# A nanobody against phosphoglycolate phosphatase

The target was a gammaproteobacterial phosphoglycolate phosphatase, an enzyme that removes the phosphate from 2-phosphoglycolate. The site spanned a helical face and the loops beside it.

Target sequence: MNLSNCSAVFFDLDGTLIDSAKDLHFAVNQMLKDLAMAPTNLENIKNWIGNGTLKLVERALTHTNDNTNPDEITLQKAFNLFSNYYRDCVGEYSTLFPGVKELLVELLKNNTKIACITNKPLEFTEFLLQQNMISQFFSVICAGDNVKHKKPNPWPLIHAAESVNVEIKECIMIGDSQHDIAAAKSAGCQVIAVSYGYNHGQDIRQFNPDFVIDSLTELL

Starting nanobody: QVQLVESGGGLVQAGGSLRLSCAASGFIFGILSMHWYRQAPGKEREWVAAIYIGLGYTHYADSVKGRFTISRDNAKNTVYLQMNSLKPEDTAVYYCNVKNDRGDEDYIDYWGQGTQVTVSA

The two are predicted to dock like this:
């Protein structure tokens, strides 16, 4: 399978391009420590990411407090602690998944347009792309807080296609979660799911992507 | 409840400067970014500038880049727009906007009531 006939490729960030769960894990556990609560493990973090930072914090607090939802004051305190820790550690423990740079170079050589489609906040998205030396490949970044609607709504994909002046049917979404698949199907573009990412502990094949791959190197 | 109050608008001659401020009050957490928009008579509301709370990144519309500066006071939940080298086409009602993280739903927009900026030739 190759991408030689598509006009644009859209990538999710967390769990597709960047293995970012370790940064979030560190920040969550520092937050929990400041609140005198038990730490959580990395596998829990991987199951909780994908729905925004506030939901991640809420899930961490609930899990470590005998599944009791936090009150609003506790949630606010925790969110502020997490945000300060994450600001200081973003990028420290994250790495690119295998094949990312090689694939981006190949797409650029073929004049394929490249966009990032993430629910992650724009500032952290831009920072991670720059730190990993891949920001120059992306013509468009659709982040959680610079779009009209987040995934699984098709809006970010349609907007990205318009921004690079290509037809949505000539685009391929590459992502790791059910949200990526739903957005692509609703937008009318093909979707390749990676099996190695973060899908809340569920098998990505259950969501009927057009293709499943175990590594981005399969697209070289 | 979050309330946004803009101030600092007024009448100014072309080439002049104004500083707008927007004070956010009420129960405020989960703020991701603060924005300025503007709407001229008979036109659609257009985005002007943004500042992001985490790392402090700023972004500007091409029409104002180099002339406008967005900033915030971390302690007061206040965002500012310093507008220099004003042109008659900058005449508009300027609106403050806050984007708030609500978890698994679209971000919630809070809007101020606006402040009038008029730039005379």

The structures here were modelled, not measured, so every effect on binding is a prediction. Numbering runs sequentially along each chain, without an antibody scheme. Each step made several replacements in the incumbent, the best design so far. Replaced residues always belong to the binder, and their contact partners to the target.

## Across the CDR loops

Step 1 was Y57K+G103N. In CDR2, Y57 lay against target E123 and E126, while in CDR3 the backbone of G103 hydrogen-bonded to K150. Against the incumbent, the variant lost on predicted affinity. It had no reliable pose, so I can only suggest that lysine made a poor substitute for the ring, or that the loop needed glycine's flexibility.

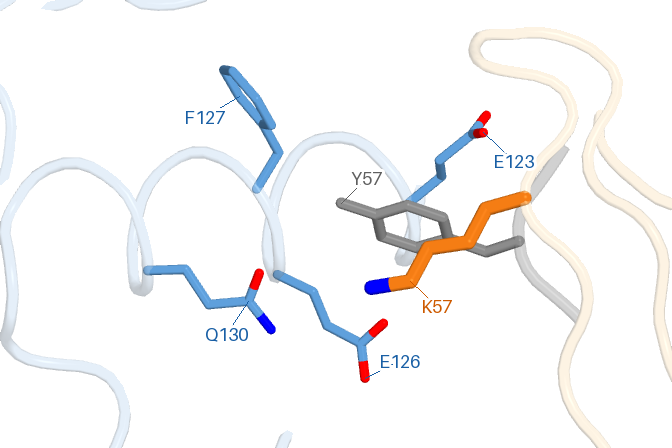
Y57K beside target E123, E126, F127 and Q130, with the old side chain gray, the new one orange and target residues blue. Only one of the repeated predictions is pictured each time, with dashes for its possible hydrogen bonds; a bond that most other predictions lack is treated as absent in the text.

Step 2 tried L55D+K99T+D101S. L55 sat against target R87, E123, F124 and F127, K99 grazed D145, and D101 hydrogen-bonded to the backbone of target L54. I'd call this set a loser for predicted binding. Its placement was uncertain, but a carboxylate would plausibly be unwelcome among phenylalanines and next to a glutamate.

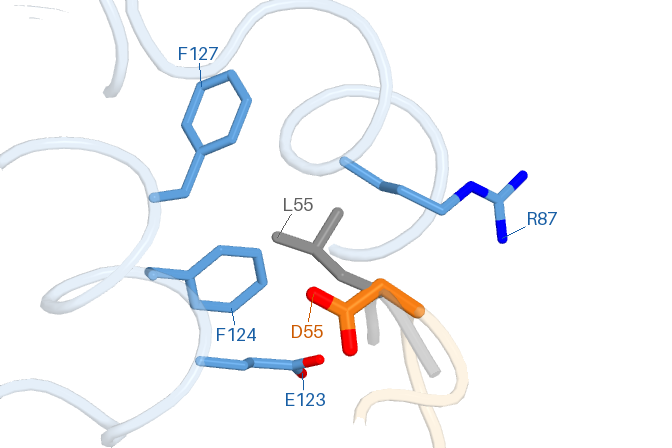
L55D laid onto the earlier pose, with target R87, E123, F124 and F127.

Step 3 combined F29H+S33R+Y107M. F29 in CDR1 rested on target L54, L75 and Q76, S33 brushed D145, and Y107 covered G144, D145 and K150. Versus the incumbent, the variant was predicted to bind worse. No dependable complex emerged, though giving up both F29 and Y107 may have cost packing.

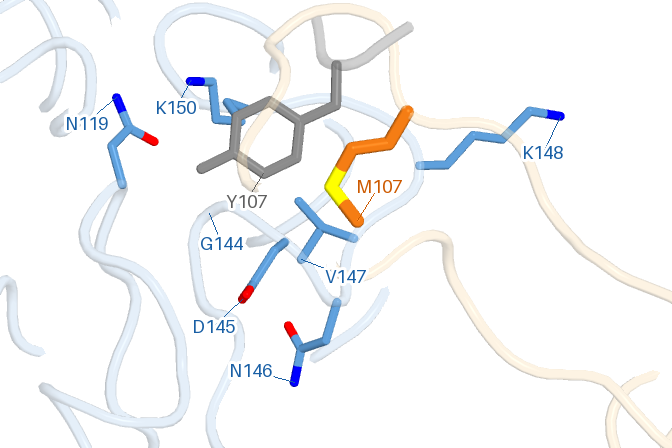
Y107M by the target loop containing G144, D145 and K150.

Step 4 was I28R+Y57W+D106E. I28 just reached target Q76, Y57 lay on E123 and E126, and D106 hydrogen-bonded to H149 and the K150 backbone. The model estimated that these replacements diminished binding. Again the pose was unresolved. All three side chains grew, and a longer acid might have misaligned the hydrogen bonds of D106.

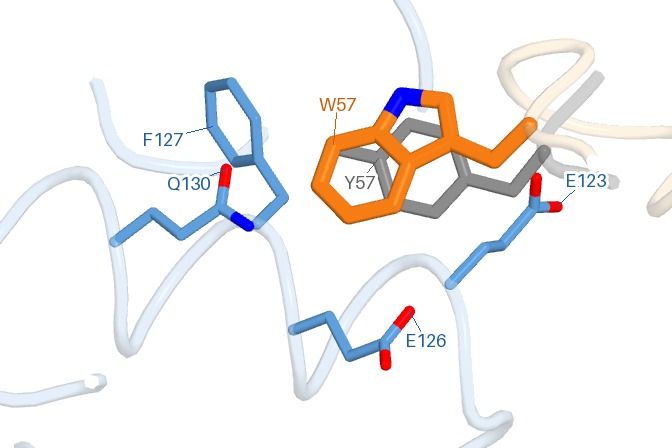
Y57W near target E123, E126, F127 and Q130.

## The helical face

Step 5 paired F27K+H59V. F27 in CDR1 leaned on target E72 and Q76, and H59 in CDR2 hydrogen-bonded to E126. One would expect this variant to bind more tightly than the incumbent, and it took over. K27 formed a salt bridge with E72, whereas V59 made no lasting contact and binder Y57 slipped off E123. The charge pair may have outweighed those losses.

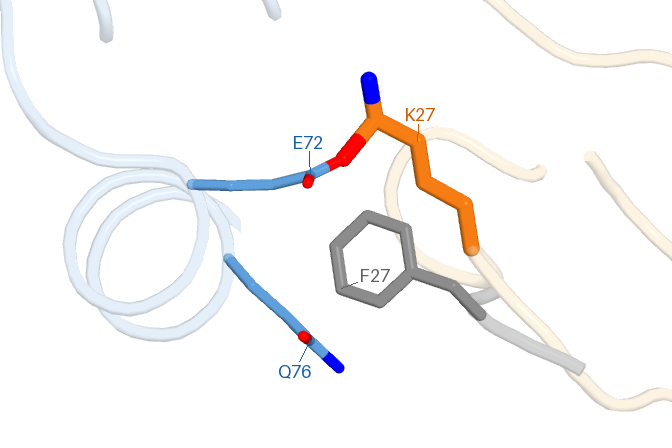
F27K with target E72 and Q76.

Step 6 made G54F+L55F+V59H, all in CDR2. G54 offered only a backbone hydrogen bond to target E123, L55 lay on R87, E123, F124 and F127, and V59 had no steady partner. By prediction, this mutant should bind more avidly than the incumbent, so it was kept. F54 added packing on S83 and F124, F55 retained the leucine's partners, and the restored H59 just reached E126. The backbones of binder residues 54 to 56 all hydrogen-bonded to E123. I suspect the rings covered more nonpolar surface while preserving that polar anchor.

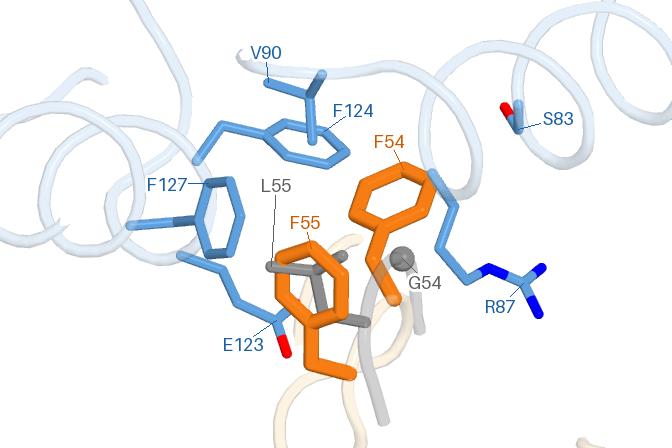
G54F+L55F among target S83, R87, V90, E123, F124 and F127.

## CDR3 and the neighbouring loops

Step 7 introduced N100L+D104E in CDR3. N100 had no persistent contact, and D104 rested on target K55. The variant won on predicted affinity and became the incumbent. L100 still had no steady partner, and E104 only skimmed K150. Binder Y107 regained a hydrogen bond to the target N119 backbone, while G103 lost its bond to K150. These contacts do not really explain the gain.

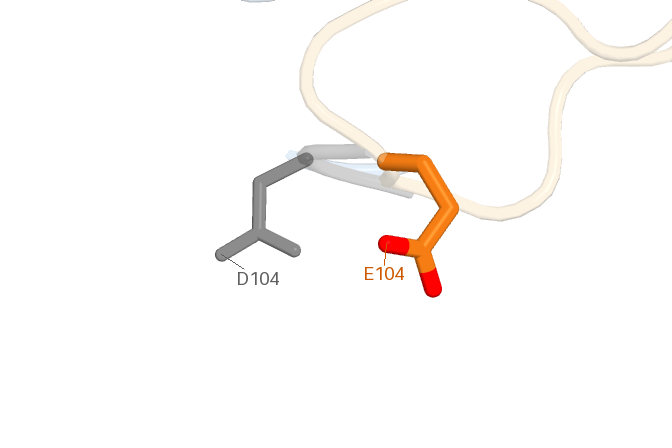
D104E, with the old binder laid onto the new pose and no target residue near enough to draw.

Step 8 was F29Y+F54Q+K99F. F29 now rested on target E72 and Q76, F54 on S83 and F124, and K99 on D145. I'd call this combination a heavy loser for predicted binding. With no trustworthy pose, the cause stayed open. Both a polar amide facing F124 and the loss of a positive charge beside D145 could have hurt.

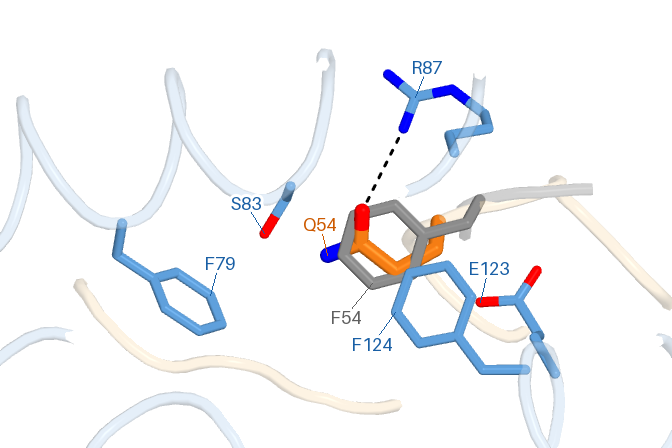
F54Q with target F79, S83, R87, E123 and F124.

Step 9 tried K27L+F54L+E105Q. K27 held the salt bridge to target E72, F54 lay on S83 and F124, and the E105 backbone hydrogen-bonded to K150. Versus the incumbent, modelled binding was far worse. L27 touched E72 without the charge pair, while L54 and Q105 kept their predecessors' partners. The missing bridge or a looser fit from binder L54 might be responsible, but such similar contacts hardly account for so large a drop.

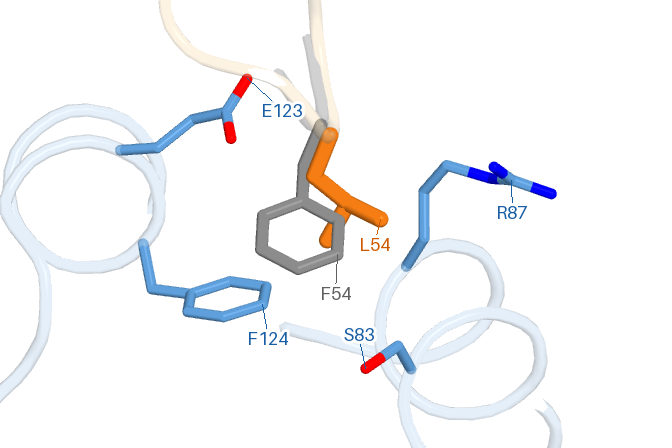
F54L against target S83, R87, E123 and F124.

## CDR1 and its partners

Step 10 combined K27F+L32P+I53S. K27 paired with target E72, L32 lay on D145, and the I53 backbone hydrogen-bonded to E123. The model estimated that the set boosted binding, and it was carried forward. F27 only grazed Q76, P32 grazed D145, and S53 kept the backbone bond. Elsewhere, binder F54 gained packing on E123 and D101 formed a salt bridge with K150, although K99, D101 and Y107 each gave up a contact. The loops may have settled more favorably, and the K27 bridge was evidently dispensable here.

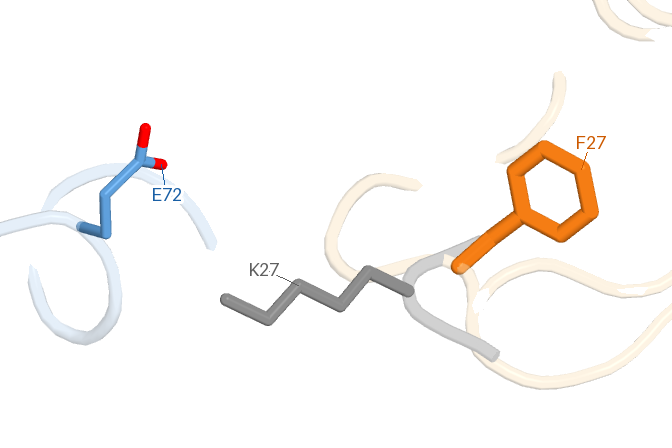
K27F near target E72.

Step 11 was G30L+E105Q. G30 hydrogen-bonded through its backbone to target N80, and E105 by now only brushed K150. One would expect this variant to bind more tightly, and it replaced the incumbent. L30 kept the bond and added packing on N80, while the Q105 backbone bonded to K150, though the salt bridge from binder D101 disappeared. The extra packing may have helped. E105Q had also been part of step 9, so its own contribution remained unclear.

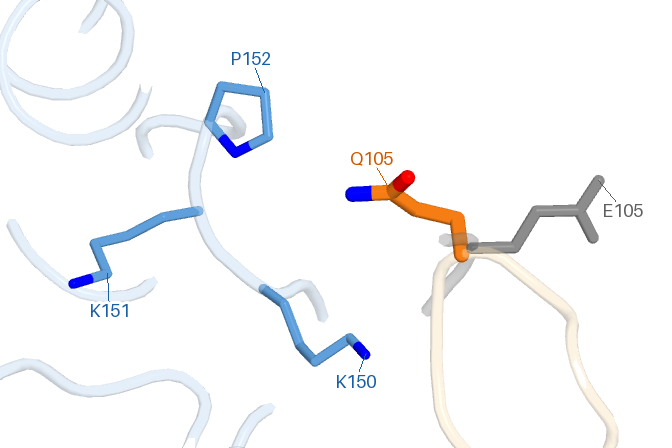
E105Q beside target K150, K151 and P152.

## The F124 patch and the K150 loop

Step 12 made P32T+F55L+Y107F. P32 just touched target E123, F55 spread over R87, V90, E123, F124 and F127, and Y107 lay on G144, D145 and K150. By prediction, this mutant should bind far less avidly than the incumbent. T32 reached F79, but L55 retained only E123 and F127, and F107 shifted to K148. Binder Q105 and D106 lost their hydrogen bonds to K150. Both patches had probably loosened.

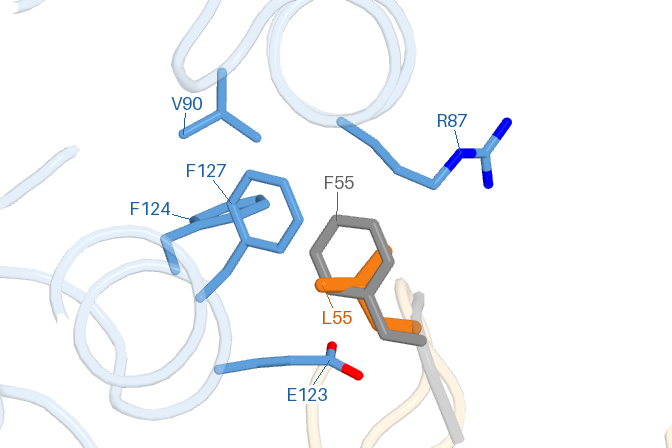
F55L with target R87, V90, E123, F124 and F127.

Step 13 tried Y52L+F54M+Y107I. Y52 rested on target L122 and E123, F54 on S83, R87, E123 and F124, and Y107 on G144, D145 and K150. Against the incumbent, the variant lost badly on predicted affinity. Binder L52 and M54 kept the same partners, but I107 moved to V147, K148 and K150, and Q105 and D106 again lost their K150 bonds. The displaced CDR3 may have mattered, as may the loss of flat aromatic surfaces in CDR2.

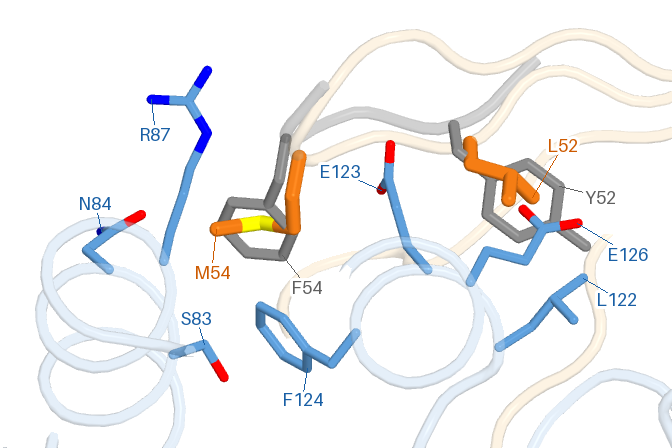
Y52L+F54M by target S83, R87, L122, E123 and F124.

Step 14 was L30I+S53A+Y107F. L30 engaged target N80, the S53 backbone hydrogen-bonded to E123, and Y107 covered G144, D145 and K150. I'd call these replacements a loser for predicted binding. I30 preserved the N80 contacts, but A53 lost the E123 bond. F107 touched more of the loop yet left D145, and binder Q105 lost its K150 bond. The added packing apparently did not repay the missing hydrogen bonds.

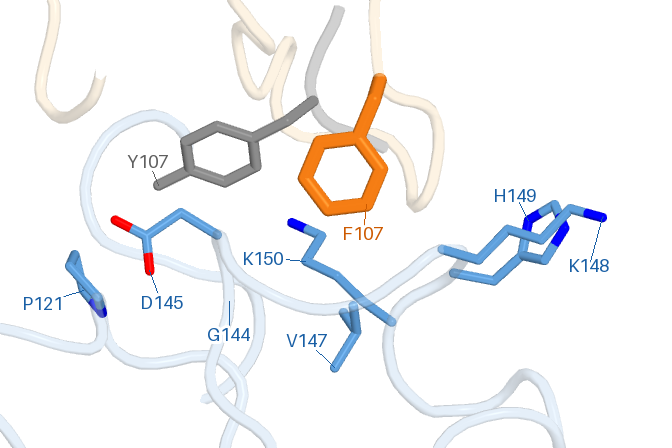
Y107F along target G144, D145, V147, K148, H149 and K150.

## The interface as a whole

The step 11 design was the best overall, with a confidently modelled interface and far better predicted binding than the start. Its net replacements were G30L+L32P+I53S+G54F+L55F+N100L+D104E+E105Q.

Final nanobody: QVQLVESGGGLVQAGGSLRLSCAASGFIFLIPSMHWYRQAPGKEREWVAAIYSFFGYTHYADSVKGRFTISRDNAKNTVYLQMNSLKPEDTAVYYCNVKLDRGEQDYIDYWGQGTQVTVSA

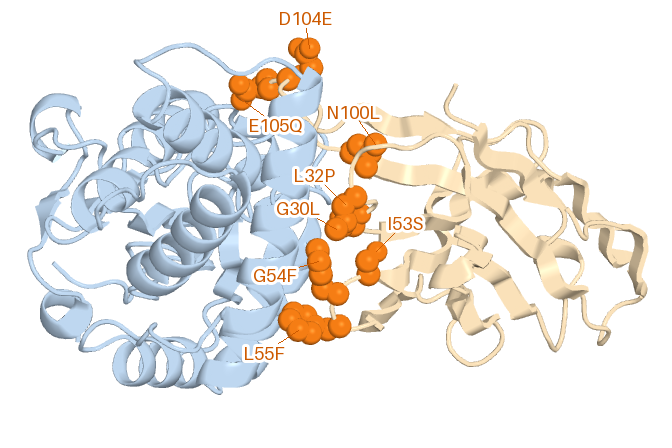
The final complex, with the target pale blue, the binder pale orange and side chains that differ from the start as orange spheres.

No replacement was tested alone, so the lessons rest on combinations. The predictions favor a CDR2 whose backbone, from 53 to 56, hydrogen-bonds to target E123, with phenylalanines at 54 and 55 covering the surface around R87 and F124. Tyrosines at binder positions 52 and 57 flank this core. In CDR1 they favor F29 against target E72, Q76 and F79, and a leucine at 30 against N80, while position 27 need not be charged.

In CDR3, the predictions favor D106 and the Q105 backbone bonded to the target's H149 and K150 segment, with Y107 lying across G144, D145 and K150. They argue against polar or aliphatic substitutes for the CDR2 rings and against replacing Y107, even with phenylalanine, since every variant that did so was predicted to bind worse.